How does a small helical protein grip a surface that mixes charge with exposed grease? Our site, on a cysteine desulfurase from Lacticaseibacillus, combines strands and loops bearing arginines, a leucine and accessible backbone groups. Polar atoms that give up water there need new partners. All structures and binding effects that follow come from calculation, not experiment.

Our target: MALTETVKVLGDSKTYKLSPNVKRYTLMDTGFMRTKNGGFQMERALDPNSPFTSANKLRITVSKDLDKFSMSVTTANGLRAVDIFKSDKTAANVEQYNYVLENLLERQVLAVVD

Our starting minibinder: SYNMLMALKERTIDKIEAKEAKIASPGISPEEARRYIKEIIDIQEAFLEVLDNVLADPDFLRTLESEEELEEIADTHERFEDYYNFLMVIYNN

In silico complex, binder last:
């Protein structure tokens, strides 16, 4: 997924950006791990299951300079985008997605774009 | 071409997901599941080789119409490699 200044997840109504106050220590505290390229990445299963789970997952990747990011919801294998907002069948995914995003907003990792 | 590569990507994902559905079938034996995991790994190795070849080919890279197309190929490579590495851990353990 290409890193950009703003991101809108497939099917979401909100557009996000990195908070102007984002800090490396806050990324680590909120569950991001350092990548080989010096950036940061986090993954969250939106409905945790067994290892070959069908659970959709949220992935967020932040550049090492904290100026661009990507955010997407995919199938568990990571290969296909999923619109979790399209159907009542994924309502639990949306609840978990919103929980994660609200925490990242509160911790000033992300901000909403008007 | 870029469009042919993206079509191959979509067909490759379809094959992988069909085998994942077999792994998820009720009553599947551990031996059957392991065989399907190996098949997915083999499919990914083949496609990763294609991606490696196009990313190392200056003539192919000159045909790209935008930086966005190059970024999509690199992103595709990263996603396939991540899943491949995950499956290799499971398969070898």
């Amino acid at each position: 997924m290409a890193l950009t200044e703003t991101v809108k997840v497939l099917g979401d109504s909100k557009t996000y950006k990195l908070s102007p106050n984002v800090k490396r220590y806050t990324l680590m505290d909120t569950g991001f791990m350092r990548t080989k390229n010096g950036g940061f990445q986090m993954e969250r299963a939106l409905d945790p299951n067994s290892p070959f789970t069908s659970a959709n997952k949220l992935r967020i990747t932040v550049s090492k300079d904290l100026d661009k990011f990507s955010m997407s919801v995919t199938t568990a294998n990571g290969l296909r985008a999923v619109d979790i907002f399209k159907s009542d069948k994924t309502a639990a995914n949306v609840e978990q997605y919103n929980y994660v995003l609200e925490n990242l907003l509160e911790r000033q990792v992300l901000a909403v774009v008007d | 071409s870029y469009n042919m590569l993206m079509a191959l990507k979509e067909r490759t994902i379809d094959k992988i997901e069909a085998k994942e559905a077999k792994i998820a079938s009720p009553g599947i034996s551990p031996e059957e599941a392991r065989r399907y995991i190996k098949e997915i790994i083999d499919i990914q190795e083949a496609f990763l080789e294609v991606l490696d070849n196009v990313l190392a080919d200056p003539d192919f890279l000159r045909t790209l119409e935008s930086e966005e197309e190059l970024e999509e190929i690199a992103d595709t490579h990263e996603r396939f490699e991540d899943y491949y590495n995950f499956l290799m851990v499971i398969y070898n353990n």

On binder helix 1, Glu10, Asp14 and Glu17 pair with target Arg80, while Ile13 and Ile16 lean on target Leu79. Helix 4 reaches the target's N-terminus and strands. We compare each variant with the reference, the best design so far.

## Three neighbors on helix 4

Binder Arg79 to Gln, Phe80 to Leu and Asp82 to Pro come out far behind in the prediction. In the reference, these positions hydrogen-bond to target Ser72 and Gly78, cover Leu79 and pair with Arg59, respectively. No reliable placement emerges, perhaps partly because proline disrupts helices.

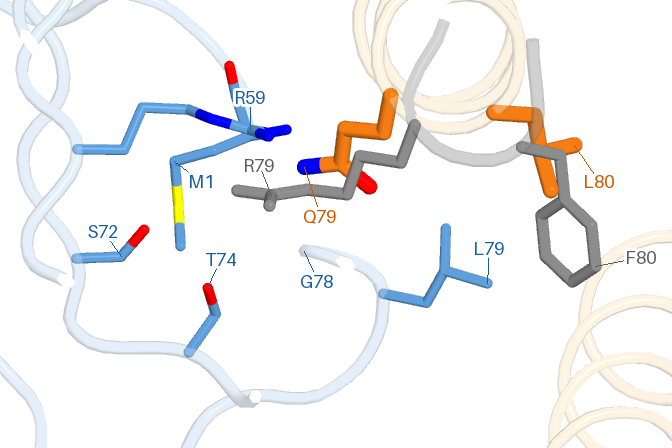
Binder Arg79 to Gln and Phe80 to Leu near target Arg59, Ser72 and Leu79, with old side chains gray, new ones orange and target residues blue. Dashes in these pictures mark polar contacts in a single prediction; the discussion ignores those that don't recur across predictions.

## Position 20

With Glu20 to Ile, Ile37 to Val and Phe86 to Leu, the binder is predicted to bind more weakly. Only Glu20 had a steady contact, a hydrogen bond to target Asn77. Isoleucine cannot make it and merely grazes that residue, a plausible cost.

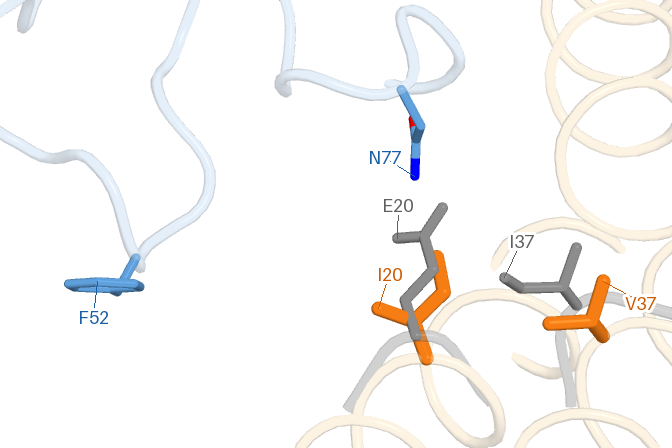
Binder Glu20 to Ile and Ile37 to Val, with target Phe52 and Asn77.

## Three acids

The calculation disfavors binder Glu10 to Leu, Glu17 to Pro and Asp75 to Asn. Two salt bridges to target Arg80 disappear, and Asn75 touches target Met1 without the old backbone hydrogen bond. Binder Ile13 and Ile16 also lose packing, suggesting that helix 1 loosens.

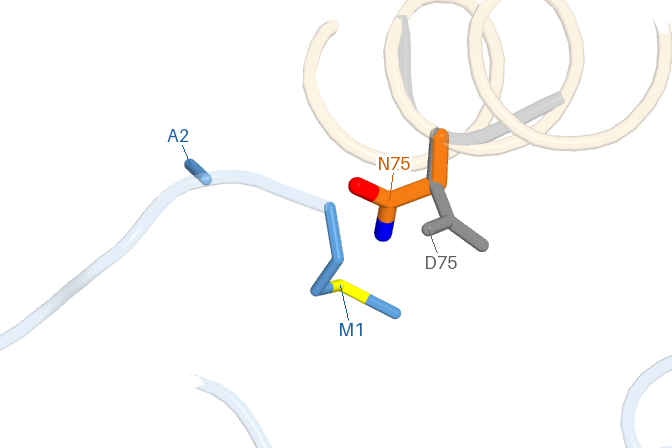
Binder Asp75 to Asn beside target Met1 and Ala2, with the old binder overlaid on the new pose.

## Along helix 4

Binder Asp75 to Ser, Arg79 to Leu and Tyr83 to Trp fall behind in the prediction. Serine and tryptophan preserve their predecessors' contacts. Leucine cannot donate arginine's hydrogen bonds to target Ser72 and Gly78, making it the likelier culprit, though binder Asp82 also loses target Arg59.

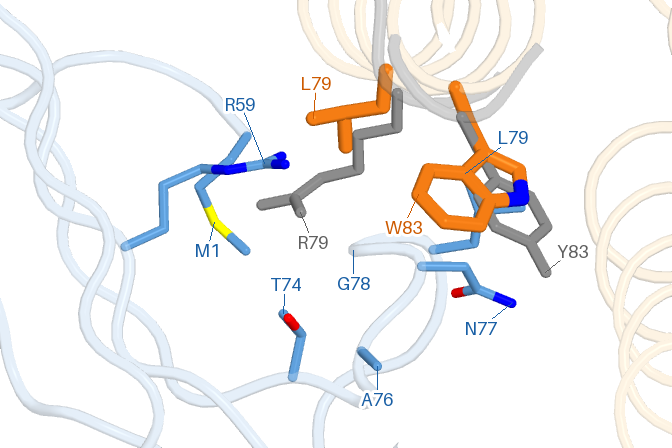
Binder Arg79 to Leu and Tyr83 to Trp, with target Arg59, Asn77, Gly78 and Leu79.

## Length and charge

Weaker binding is predicted for binder Glu17 to Asp, Glu20 to Tyr and Asp75 to Arg. The shorter Asp17 still pairs with target Arg80 and adds a hydrogen bond to Asn77. But Tyr20 and Arg75 find no steady partners, and binder Arg79 lets go of target Ser72.

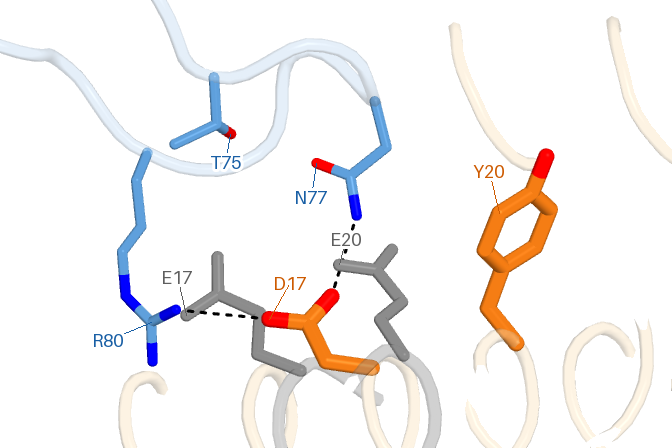
Binder Glu17 to Asp and Glu20 to Tyr, with target Asn77 and Arg80.

## Facing the strands

Binder Glu78 to Pro, Arg79 to Tyr and Asp82 to Asn are strongly disfavored by the calculation, with no dependable pose. Glu78 only brushed target Gln41, but proline may distort the helix just where arginine's hydrogen bonds and Asp82's salt bridge are removed.

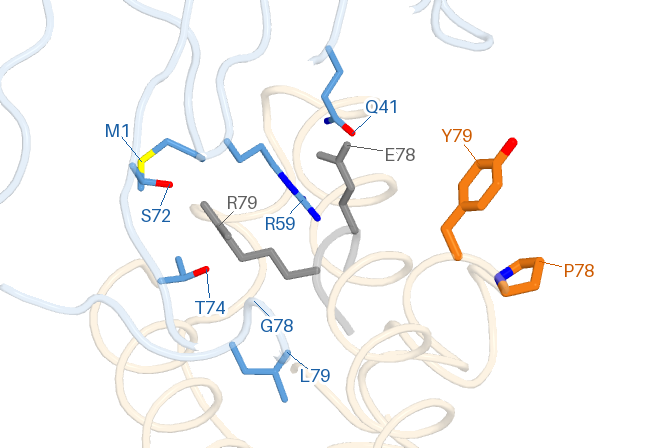
Binder Arg79 to Tyr and Glu78 to Pro, overlaid on the earlier pose, with target Gln41, Arg59 and Ser72.

## Helix 2

Binder Ile37 to Met comes out about level in the prediction. Neither hydrophobic side chain steadily touches the target, which fits the indifference. The reference stays.

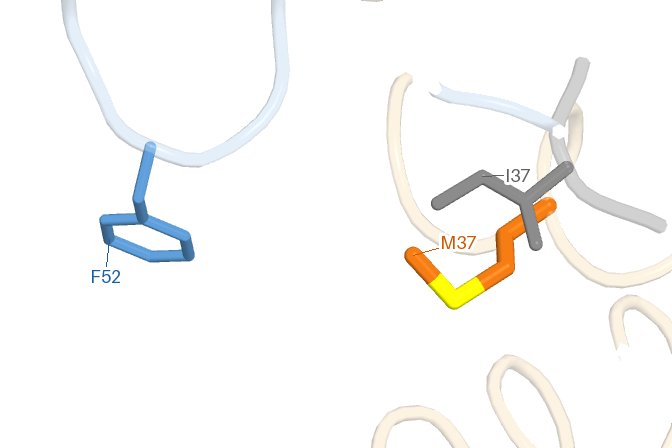
Binder Ile37 to Met, with target Phe52.

## Charge at position 17

With Glu17 to Arg, Ile37 to Val and Phe80 to Leu, the binder is predicted to bind much more weakly. Its placement is uncertain, but we can suspect repulsion where Glu17 paired with target Arg80, and poorer coverage of target Leu79 by the smaller leucine.

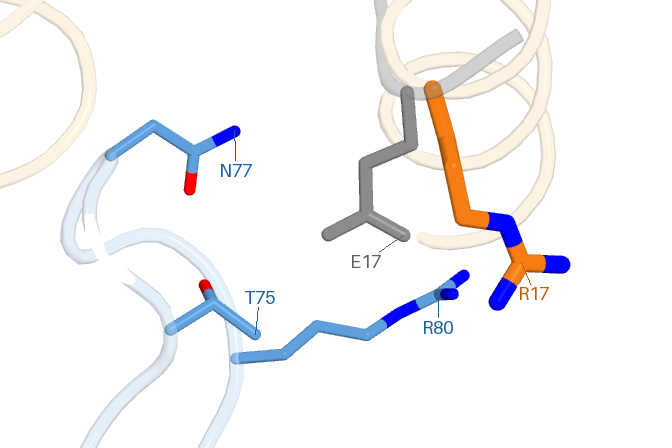
Binder Glu17 to Arg, with target Asn77 and Arg80.

## One methylene

Binder Glu72 to Asp, on helix 4, comes out ahead in the prediction and becomes the reference. The charge is unchanged, and neither residue holds a steady target contact here, so contacts leave the gain unexplained.

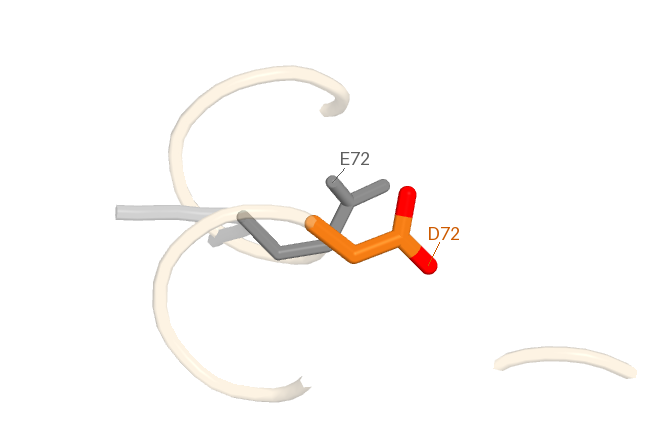
Binder Glu72 to Asp, with no target residue near enough to draw.

## Aromatics on helix 1

The calculation strongly disfavors binder Glu10 to Trp, Ile13 to Trp and Ile16 to Tyr, finding no convincing pose. A salt bridge to target Arg80 is forfeited, and large rings may not fit where the isoleucines met target Leu79.

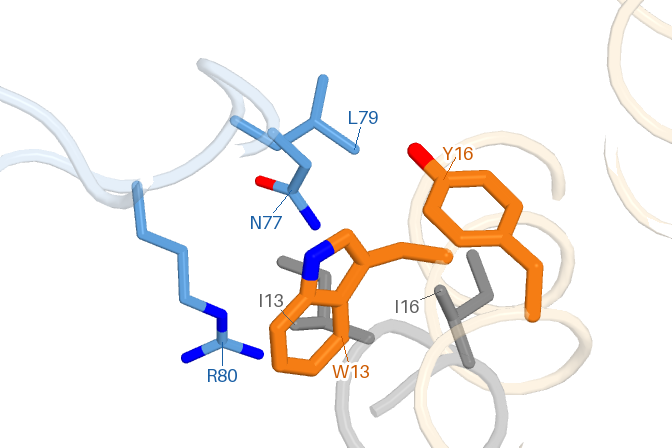
Binder Ile13 to Trp and Ile16 to Tyr, with target Asn77, Leu79 and Arg80.

## Nonpolar residues on helix 4

Binder Glu71 to Ile, Asp75 to Met and Asp82 to Ala land far behind in the prediction. Packing on target Ala2, the hydrogen bond to Met1 and the salt bridge to Arg59 vanish, though Met75 still touches target Met1. Binder Arg79 loses both hydrogen bonds too; these acids may help position it.

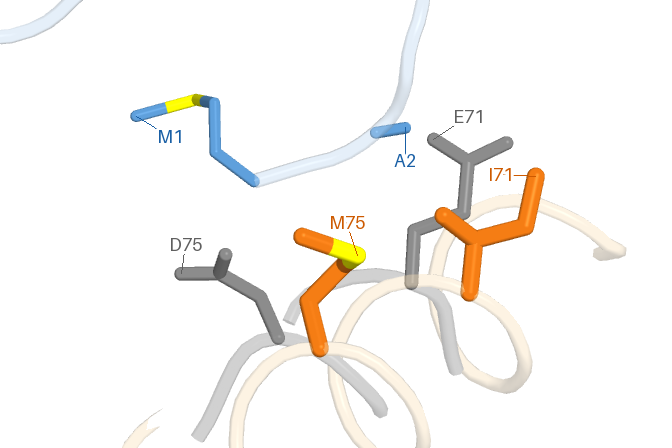
Binder Asp75 to Met and Glu71 to Ile, with target Met1 and Ala2.

## Positions 13, 71 and 79

Much weaker binding is predicted for binder Ile13 to Trp, Glu71 to Met and Arg79 to Gln. These positions contacted the target's Leu79 loop, Ala2 and Ser72, respectively. Without a trustworthy pose, we cannot apportion the loss.

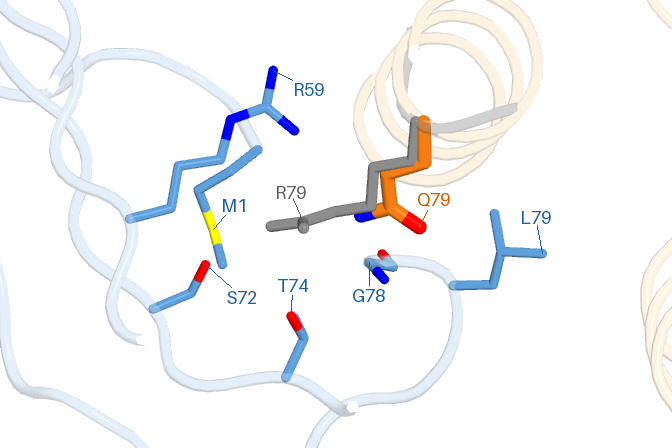
Binder Arg79 to Gln, overlaid on the earlier pose, with target Arg59, Ser72 and Gly78.

## Two phenylalanines and an alanine

Binder Ile13 to Phe, Glu17 to Phe and Asp75 to Ala are heavily disfavored by the calculation. Phe13 keeps isoleucine's packing and adds target Thr75. Yet position 17 abandons target Asn77 and Arg80, and Ala75 cannot hydrogen-bond to target Met1, although binder Glu78 now does. Extra packing apparently fails to repay the polar losses.

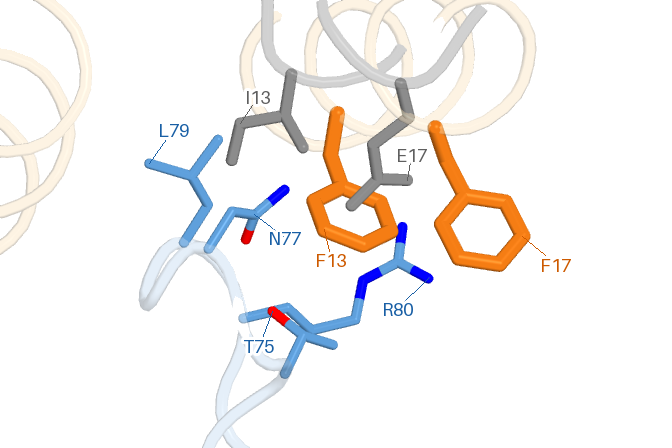
Binder Ile13 to Phe and Glu17 to Phe, with target Thr75, Leu79 and Arg80.

## An amide, a base and a hydroxyl

Binder Glu20 to Gln, Asp75 to Arg and Phe80 to Tyr trail far behind in the prediction, without a settled pose. Arginine cannot accept a hydrogen bond from the target Met1 backbone, and tyrosine may bring an unpaired hydroxyl near target Leu79.

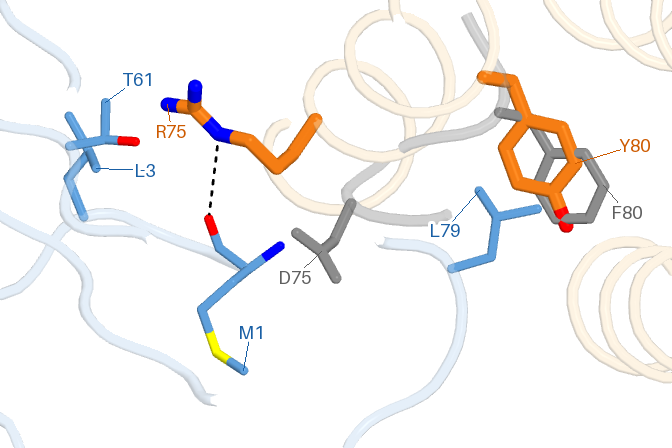
Binder Asp75 to Arg and Phe80 to Tyr, with target Met1, Leu3 and Leu79.

## Similar side chains

With Ile13 to Met, Arg79 to Lys and Phe80 to Leu, the binder is predicted to bind far more weakly, and its position is unresolved. Two contacts with target Leu79 change shape, while lysine keeps the charge but lacks the broad guanidinium group suited to bridging target Ser72 and Gly78.

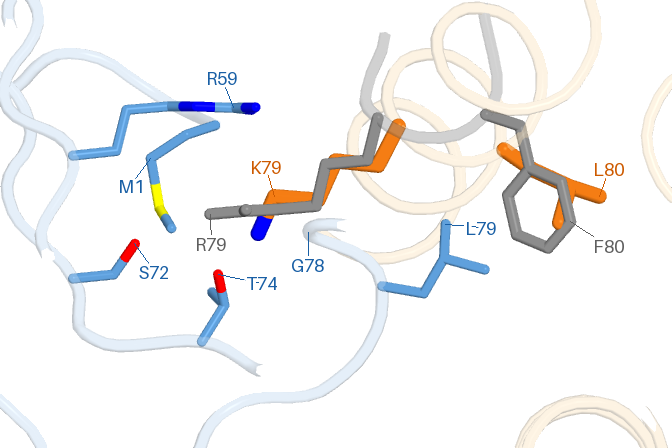
Binder Arg79 to Lys and Phe80 to Leu, with target Ser72, Gly78 and Leu79.

## Charge at position 82

The calculation favors binder Arg62 to Gly, Asp82 to Lys and Val89 to Gly, and all three enter the reference. Lys82 pairs with target Glu43, despite lying near Arg59, while binder Glu78 takes over the Arg59 salt bridge. Binder Glu17 and Glu68 gain packing on target Arg80 and Ala2. The extra ion pair may explain the gain, but the glycines, though lacking steady contacts, could contribute.

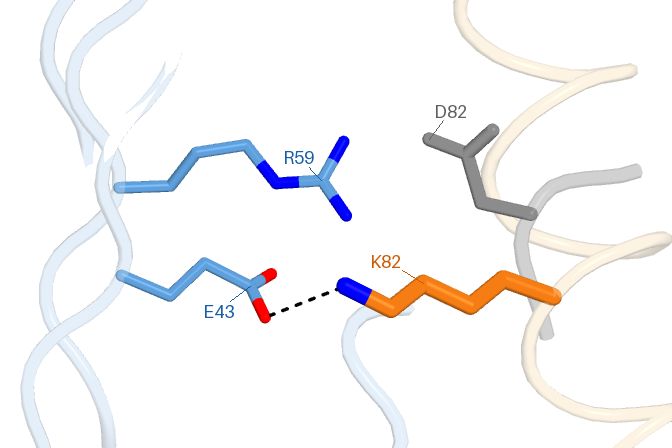
Binder Asp82 to Lys, with target Glu43 and Arg59.

## Successive helical turns

Binder Asp75 to Arg, Arg79 to Lys and Tyr83 to Asn come out far behind in the prediction. The model cannot place this variant reliably. It alters the hydrogen bonding to target Met1, Ser72 and Gly78, and removes the ring lying against target Asn77 and Leu79.

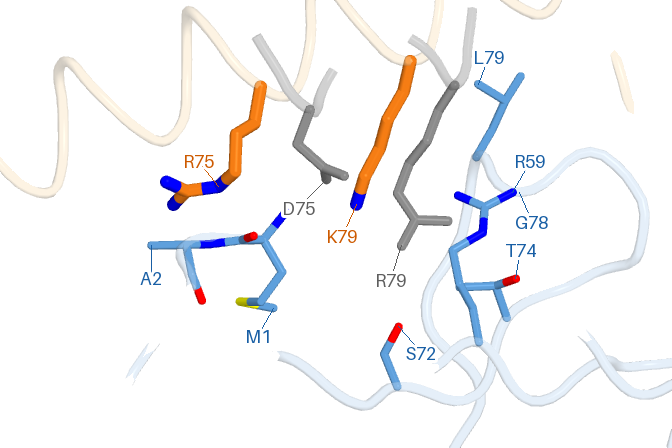
Binder Arg79 to Lys and Asp75 to Arg, with target Met1, Ser72 and Gly78.

## The periphery

With Ala18 to Val, Glu67 to Gln and Glu68 to Ala, the binder is predicted to bind more tightly, and we keep all three. Positions 18 and 67 have no steady contacts, and Ala68 only skims target Ala2, where glutamate packed. These contacts offer no clear explanation.

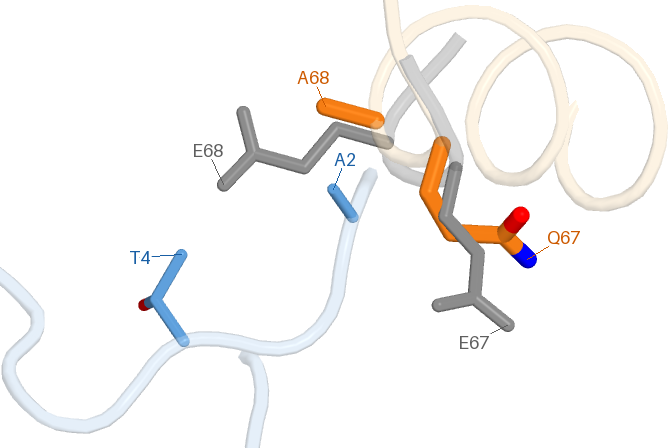
Binder Glu68 to Ala and Glu67 to Gln, with target Ala2 and Thr4.

## The design as a whole

That variant is the best overall, far ahead of the start in the prediction, with a confidently modelled interface.

Its sequence: SYNMLMALKERTIDKIEVKEAKIASPGISPEEARRYIKEIIDIQEAFLEVLDNVLADPDFLGTLESQAELEDIADTHERFEKYYNFLMGIYNN

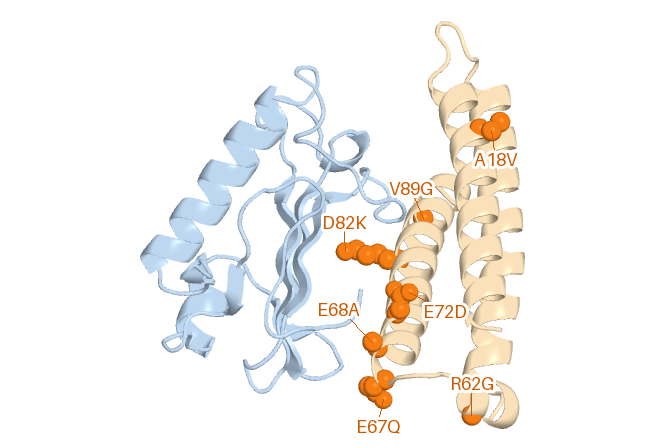
The final complex, with target pale blue, binder pale orange and substituted side chains as orange spheres.

What does this target want? Most substitutions came in groups, so individual preferences remain inferences. The predictions favor acids at binder positions 10, 14 and 17 around target Arg80, and a hydrogen-bonding Glu20 beside target Asn77. Binder Ile13 and Phe80 supply hydrophobic cover for target Leu79, while Tyr83 rests on target Asn77.

On helix 4, they favor Glu71, Asp72 and Asp75, which all hydrogen-bond to the target's N-terminal backbone in the final model. Binder Arg79 bridges target Ser72 and Gly78, and every variant replacing it falls behind. Binder Glu78 and Lys82 complement target Arg59 and Glu43.

The calculations argue against prolines in the contacting helices, bulky aromatics on helix 1's binding face, arginine at binder positions 17 or 75, and trading well-paired polar groups for grease.